# Designing a minibinder against a bacterial acyl-CoA hydrolase

A phenylalanine sits on a loop at one edge of this site on a bacterial acyl-CoA hydrolase, next to a helix and a set of strands. Facing it is a 72-residue helical minibinder.

Target sequence: MSEIEFTTRKWVRPEDLNANGTLFGGSLLKWIDEEATIYAILQLGNRRVVTKIISEINFVASAIKGDLIEMGLVATKFGTTSITMRAEVRNMVTKKNILTVDHIVFVSLDQEGKPLPHGYTEVSTDRDRIPQEHL

Starting binder: GDDEDSEDDLSEEIRFFLDNFADFFTKNFKNPSDLEEAVDFLRYFFRRRFPDISDSVLEEAIEEFKERLRKS

Predicted complex (target, then binder):
Amino acid sequence: MSEIEFTTRKWVRPEDLNANGTLFGGSLLKWIDEEATIYAILQLGNRRVVTKIISEINFVASAIKGDLIEMGLVATKFGTTSITMRAEVRNMVTKKNILTVDHIVFVSLDQEGKPLPHGYTEVSTDRDRIPQEHL
Amino acid sequence: GDDEDSEDDLSEEIRFFLDNFADFFTKNFKNPSDLEEAVDFLRYFFRRRFPDISDSVLEEAIEEFKERLRKS
């Protein structure tokens, strides 16, 4: 099992908090989707991706105002039209897990919104799949 | 997905998507203020999953989500 790299950081701001003064899990999942979307675009070579599944969500601990948190994403499977990945979010200082999402699936789409085979079977680390056309 | 092939299956896909988040929120968030934030989050993810979803279908899904939480 490859070890996840924590490559993205966030400083928990007051606007990210719920009424109880803790970081709302929905805000974390939105952040995860945004970063995972970028990851999927860069791995599949296509700006047209949709979130198909976000499941197996494990809320382990809260974060509060001023916490430094970090996120890692790792691809676990390439389907014909899809990429599957998992995410971990932890406190950067204490290393304690805050939220994990073990099953995130994105699907590559053609211009008509139908699933589009991408042709990849493994992760790229060289940024060689960045979509070249815009619109 | 075998349920992606029909119009009724789109409604079934919405319910499956709701099931994932209803379970999460039922387990983890019990305050009324958490409900409003959960609704905002759900709107975000519905549009990510179903980018062409109409506002009326989205609001129906939101109301069903709220009803599931009231019953849990």
């Amino acid at each position: 099992m490859s070890e996840i790299e924590f490559t993205t950081r966030k400083w928990v701001r007051p606007e990210d908090l719920n009424a109880n003064g803790t970081l709302f899990g929905g805000s974390l999942l939105k952040w995860i989707d945004e970063e995972a979307t970028i990851y999927a675009i860069l791995q599949l070579g296509n700006r047209r991706v949709v979130t198909k599944i976000i499941s197996e969500i494990n809320f382990v601990a809260s974060a509060i105002k001023g916490d430094l948190i970090e996120m890692g994403l790792v691809a676990t499977k390439f389907g014909t039209t899809s990429i599957t990945m998992r995410a971990e979010v932890r406190n950067m200082v204490t290393k304690k897990n805050i939220l994990t999402v073990d099953h995130i699936v994105f699907v590559s789409l053609d211009q008509e919104g139908k699933p589009l085979p991408h042709g990849y079977t493994e992760v790229s680390t060289d940024r060689d799949r960045i979509p070249q056309e815009h619109l | 997905g075998d349920d992606e092939d029909s119009e009724d299956d789109l409604s079934e896909e919405i319910r499956f998507f709701l099931d994932n988040f209803a379970d999460f929120f039922t387990k983890n968030f019990k305050n009324p203020s958490d409900l409003e934030e959960a609704v905002d989050f759900l709107r975000y993810f519905f549009r990510r999953r179903f980018p062409d979803i109409s506002d009326s279908v989205l609001e129906e899904a939101i109301e069903e989500f709220k009803e599931r939480l009231r019953k849990s």

Every structure and outcome here is a computer prediction, not a measurement. Each round makes substitutions in the baseline, the best binder so far, and compares the result with it.

## 1. What does E7L do?

E7L gives a much better predicted binder and becomes the baseline. In the binder's N-terminal loop, the glutamate has no steady contact, whereas leucine packs against the target's V50 and V107, which plausibly suit a nonpolar partner. The pose also shifts: binder E4 gains polar links to the target's K77 and H103, while binder F45 and R49 lose some contacts.

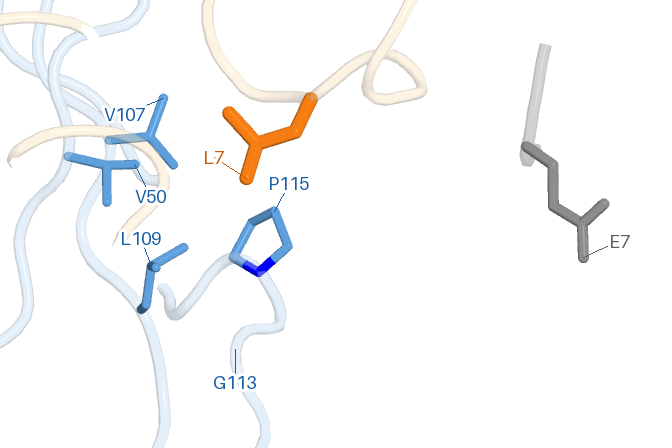
E7L near target V50 and V107, with the old binder laid onto the new pose (old side chain gray, new orange, target residues blue). In every panel, a dashed line is a polar contact in that particular model; the description keeps to bonds found in a majority of the models.

## 2. How does N28L fare?

With N28L the design is a poorer predicted binder, so the baseline stands. In the binder's first helix, asparagine touches the target's F59 and its loop phenylalanine, F24. Leucine keeps only F59, and binder D34 also loses touch with target F24. Added hydrophobicity does not guarantee closer packing.

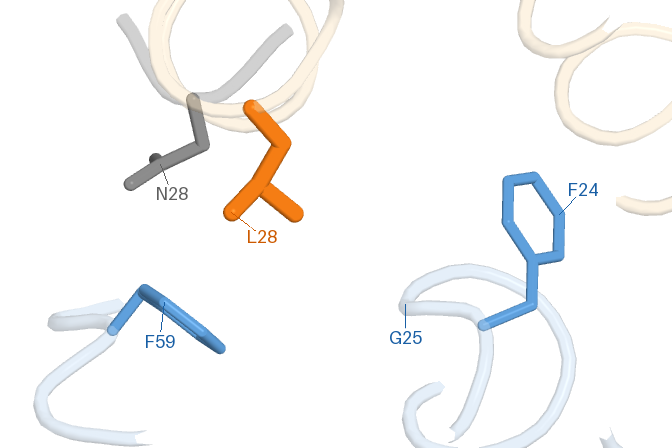
N28L with target F24, G25 and F59.

## 3. What comes of Y44W?

Y44W makes a better predicted binder and is carried forward. From the binder's second helix, tyrosine packs against the target's K30 and E34 and hydrogen-bonds to D33 and E34. Tryptophan gives up those bonds but lies against all of these residues. Its broader ring may cover this charged stretch of helix more effectively.

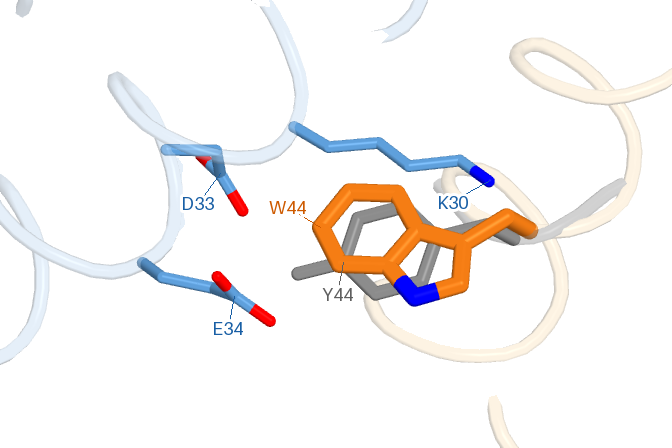
Y44W with target K30, D33 and E34.

## 4. What does N28L do alongside W44?

This time N28L is neither a better nor a poorer predicted binder, and it is not kept. Leucine again holds the target's F59 and loses its F24. The losses elsewhere seen in round 2 do not recur, which may explain the milder result.

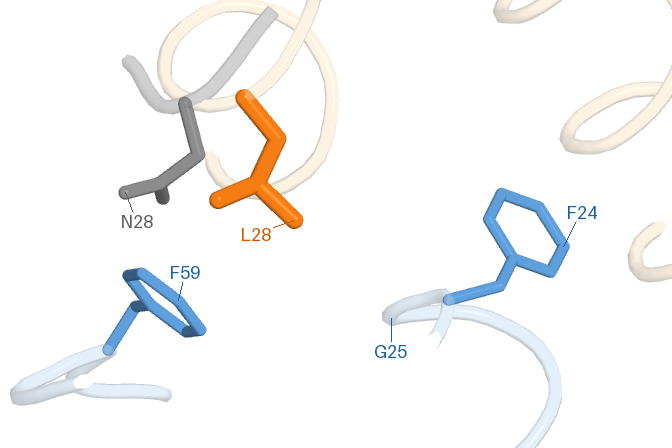
N28L beside target F24, G25 and F59.

## 5. How about K30R?

K30R leaves predicted binding about where it was, and the baseline stays. Neither lysine nor arginine makes a steady target contact from this binder loop, so exchanging one positive charge for another probably goes unnoticed at the interface.

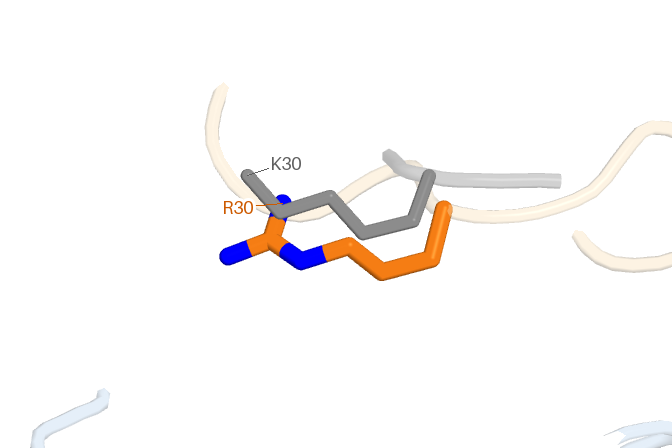
K30R, with no target residue close enough to draw.

## 6. What happens with D2E+E4L?

D2E+E4L is about as good a predicted binder as the baseline and is not adopted. Binder D2 and E4 both lose salt bridges to the target's K77. Leucine at position 4 also gives up hydrogen bonds to target T84 and H103, but still packs on V105. These polar links appear dispensable here, perhaps because the packing survives.

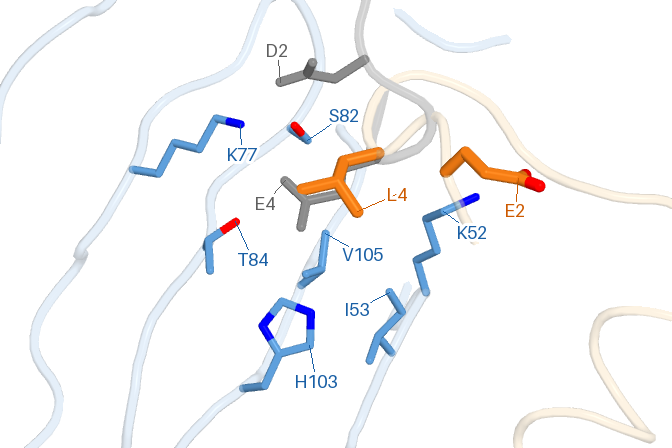
D2E+E4L near target K77, T84, H103 and V105.

## 7. Where does E4F+F41L lead?

E4F+F41L yields a much poorer predicted binder and is dropped. Phenylalanine at position 4 keeps none of the glutamate's contacts, and binder L7 leaves the target's V50. In the second helix, leucine at 41 still touches target G26 and K30 but misses L29, which the ring reached. Either substitution could be responsible.

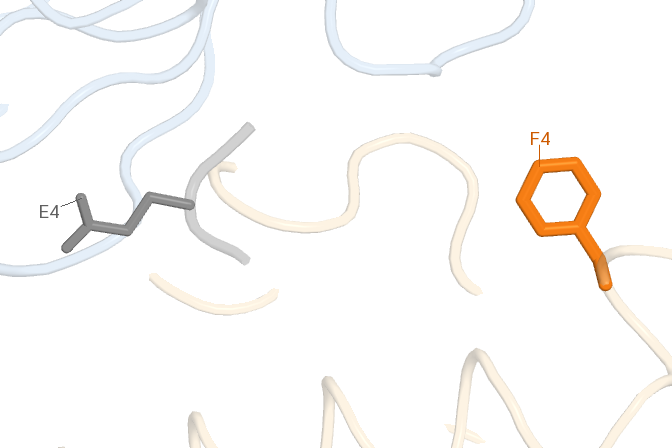
E4F, with the old binder laid onto the new pose and no target residue close enough to draw.

## 8. What is the effect of D2A+F41Y?

D2A+F41Y is also a much poorer predicted binder, leaving the baseline in place. Alanine cannot keep the salt bridge to the target's K77, and binder D3 and E4 lose polar links too. Tyrosine retains the phenylalanine's contacts with target G26, L29 and K30, though its hydroxyl may be awkward to bury. Round 6 tolerates losing the K77 bridges, which casts suspicion on F41Y without isolating it.

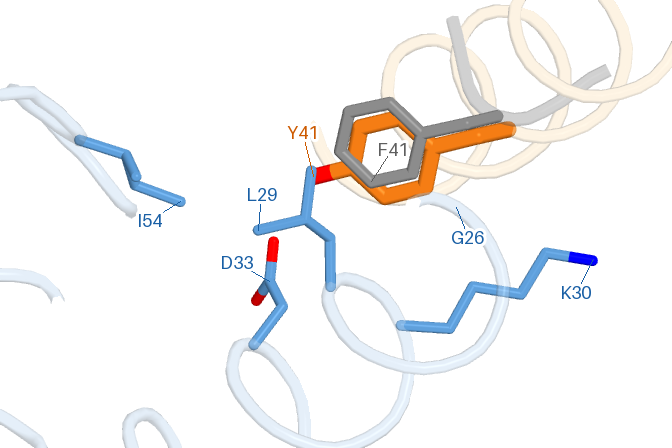
F41Y with target G26, L29 and K30.

## 9. How does E37D+R49F turn out?

A much poorer predicted binder comes from E37D+R49F, and it is set aside. Both substitutions lie in the second helix. Aspartate still touches the target's F24. Binder R49 packs on target V50 and T51 and hydrogen-bonds to the T51 backbone, a bond the phenylalanine side chain cannot make. The ring instead meets target D33, T51 and I54 in a different pose.

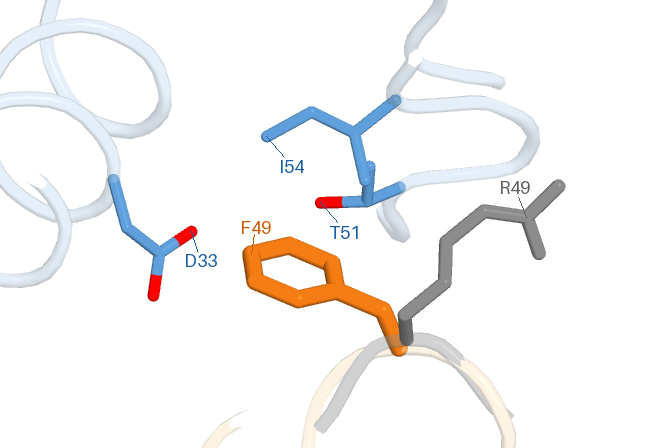
R49F near target D33, T51 and I54, with the old binder laid onto the new pose.

## 10. What does E37D+V57R do?

E37D+V57R is a better predicted binder, and both substitutions join the baseline. The shorter aspartate stays against the target's F24 and adds a hydrogen bond to the backbone of target G26. Position 57, in the binder's third helix, makes no steady contact as valine or arginine. The new bond is a plausible cause, although neither substitution is tested alone. This result also points to R49F as the likelier problem in round 9.

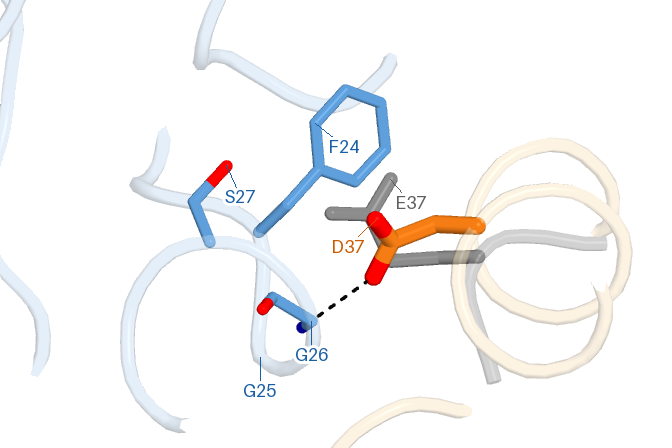
E37D with target F24, G25, G26 and S27.

## 11. What comes of D5Y+F24Y?

D5Y+F24Y produces a much poorer predicted binder and is not kept. Binder D5 nests against the target's G79 to S82, hydrogen-bonding to backbone and hydroxyl groups. Tyrosine loses that network and lies against target K52, I53, S82, V105 and V107. In the first helix, the binder's own F24 packs on target G25, L29, I57 and F59, while its replacement touches only E56. Either loss could be costly.

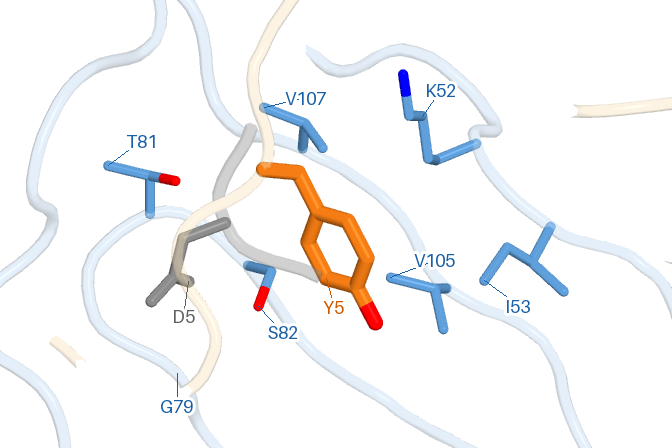
D5Y among target K52, I53, G79, T81, S82, V105 and V107.

## 12. How about L7V+F21Y?

With L7V+F21Y the design is a much poorer predicted binder, so the baseline holds. The shorter valine keeps the target's V107 but trades V50 for P115. In the first helix, tyrosine at 21 retains target L29 and loses I54 and I57. Binder F17 also comes away from target T51 and K52. Nonpolar packing seems to suffer at both positions, and their shares cannot be separated.

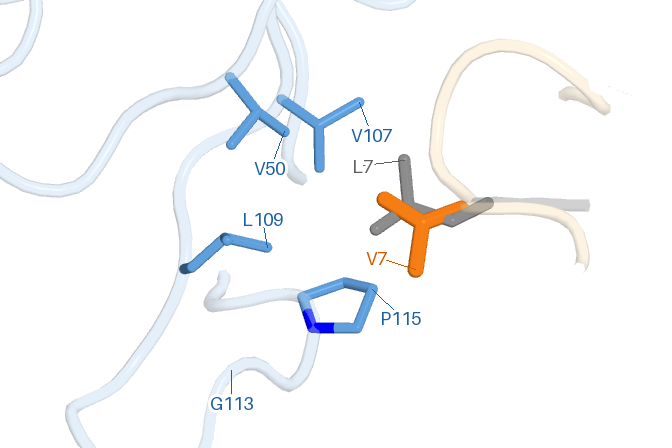
L7V near target V50, V107 and P115.

## 13. What happens with F21Q?

F21Q makes a much poorer predicted binder and is discarded. The phenylalanine packs among the target's L29, I54 and I57, whereas glutamine offers only a hydrogen bond to the I54 backbone. Binder F17 and F45 lose packing as well. Together with round 12, this suggests that the patch favors a wholly nonpolar side chain.

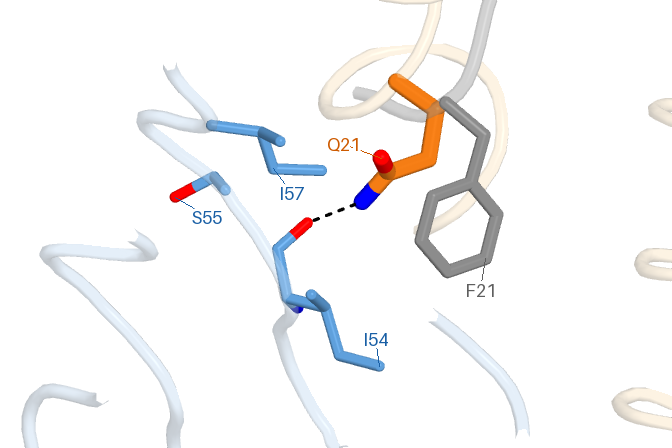
F21Q near target I54, S55 and I57, with the old binder laid onto the new pose.

## 14. Where does F41Q lead?

F41Q is a much poorer predicted binder and goes no further. The ring it removes rests on the target's G26, L29 and K30, and the variant has no reliable pose from which to read new contacts. Glycine, lacking a side chain, may leave room for a flat nonpolar ring that leucine, tyrosine and glutamine all imitate imperfectly.

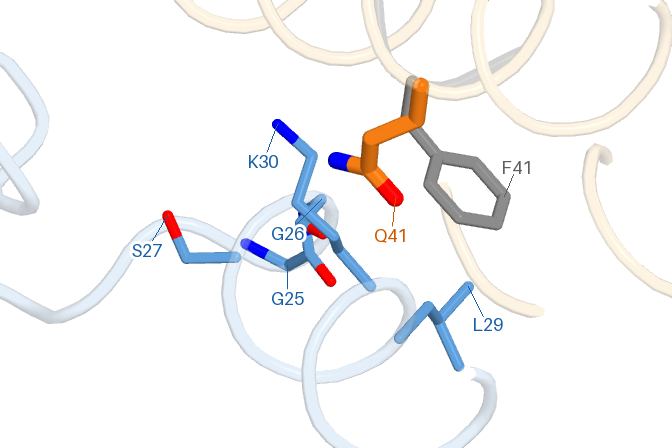
F41Q near target G26, L29 and K30, with the variant laid onto the earlier design's pose.

## 15. How does F45M fare?

Although it stays nonpolar, F45M gives a much poorer predicted binder and is not adopted. From the second helix, phenylalanine spans the target's D33, T51 and I54. Methionine touches only D33, and binder R49 stops packing on T51. A broad, rigid ring probably bridges the target's helix and strand better than a flexible chain.

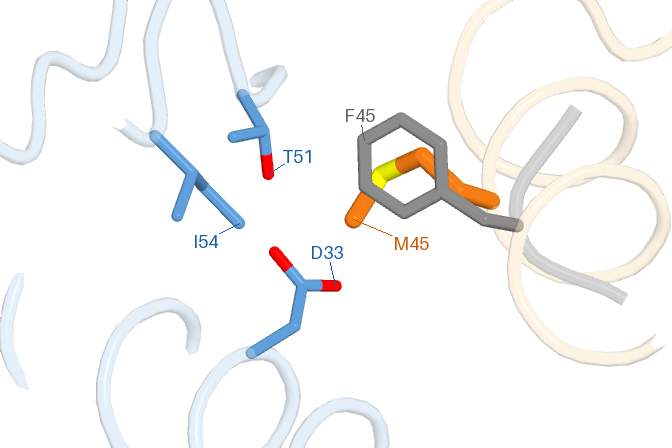
F45M with target D33, T51 and I54.

## 16. What is the effect of D5H?

D5H is a poorer predicted binder, and the baseline is unchanged. Histidine packs on the target's V105 but abandons the hydrogen bonds to T80, T81 and S82. Binder D2, D3 and E4 lose polar links, while binder E13 gains a salt bridge to target K52. As in round 11, a ring seems unable to replace a small carboxylate in this turn.

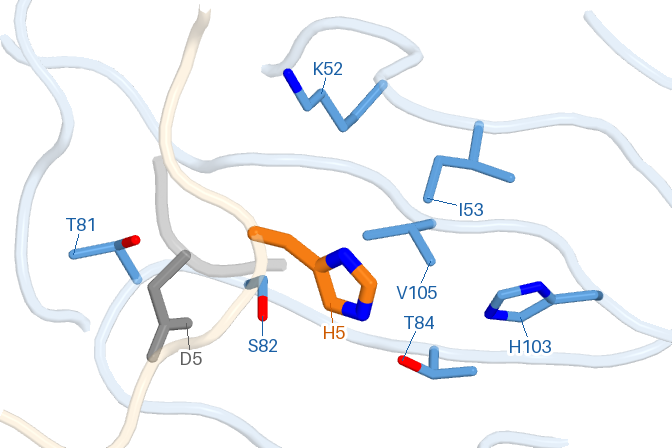
D5H near target T81, S82 and V105.

## 17. What does F29A do?

F29A is no better or worse a predicted binder to any clear degree, and it is not carried forward. From the loop after the first helix, phenylalanine contacts the target's G25 and F59, while alanine only grazes target F24. Binder F25 picks up packing on that same residue, which may compensate.

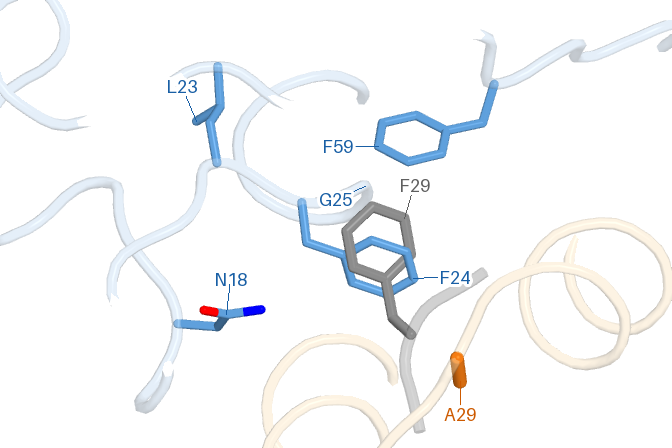
F29A near target F24, G25 and F59.

## 18. How does E4L+R49Y turn out?

E4L+R49Y results in a much poorer predicted binder and is set aside. The pose changes, leaving leucine at position 4 without a steady contact. Tyrosine at 49 hydrogen-bonds to the target's D33 and packs on D33, T51 and I54, but loses the arginine's hold on V50 and the T51 backbone. Since round 6 tolerates E4L and round 9 also puts a ring at 49, R49Y is the likelier cause.

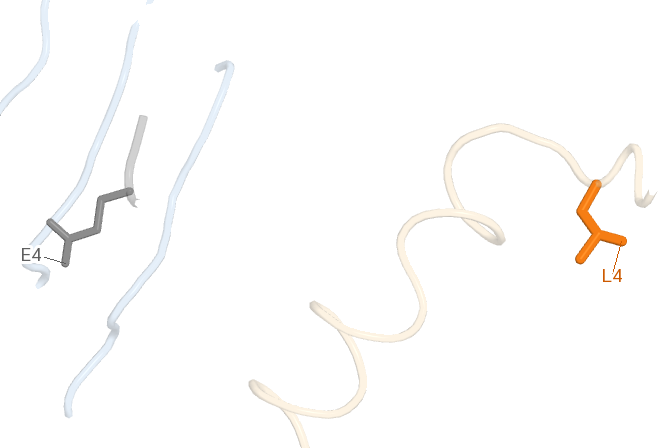
E4L, with the old binder laid onto the new pose and no target residue close enough to draw.

## 19. What comes of R48L?

R48L leaves a much poorer predicted binder and is not kept. In the second helix, arginine forms a salt bridge with the target's D33 and a hydrogen bond with T37. Leucine can make neither and scarcely reaches D33. Binder F17 and F21 also lose some packing, so the charge pair may help seat the wider interface.

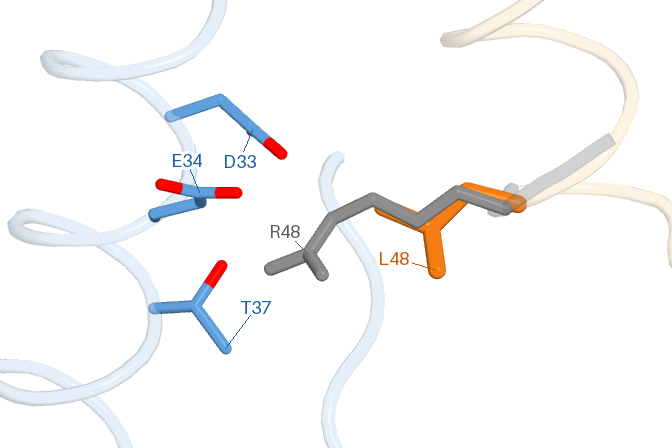
R48L with target D33, E34 and T37.

## What does this target want from a binder?

The best design is the baseline from round 10, carrying E7L+E37D+Y44W+V57R. It is a much better predicted binder than the start, with a confidently modelled interface.

Final binder: GDDEDSLDDLSEEIRFFLDNFADFFTKNFKNPSDLEDAVDFLRWFFRRRFPDISDSRLEEAIEEFKERLRKS

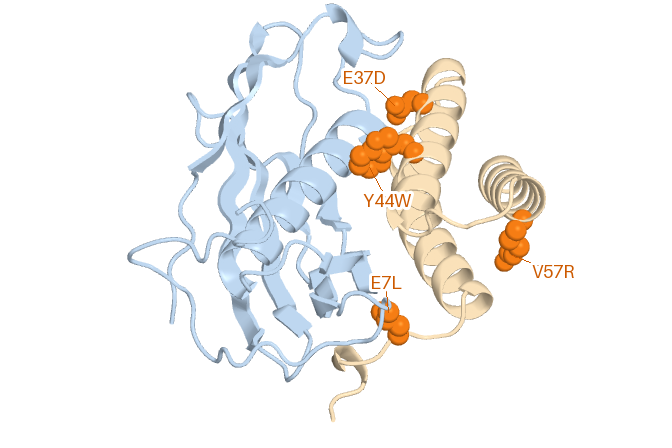
The whole final complex, with the target pale blue, the binder pale orange and the side chains that differ from the start as orange spheres.

The predictions favor a nonpolar center built from binder F21, F41 and F45, covering the target's G26, L29, T51, I54 and I57. Binder F24 probably contributes too, though it is changed only in a pair. Beside this center, they favor tryptophan at binder position 44, lying across the target's K30, D33 and E34.

In the binder's N-terminal loop, they favor leucine at 7 against target V50 and V107, and aspartate at 5 bonding into the target's G79 to S82 turn. The second helix appears to need R48 paired with target D33. With less certainty, it prefers R49 at the target's T51 backbone and D37 at the G26 backbone.

Binder positions 29 and 30 tolerate the substitutions tried, and the acids at 2 and 4 are not always needed. The predictions argue against polar or slimmer replacements for the central phenylalanines, rings at 5 or 49, and loss of the charge at 48.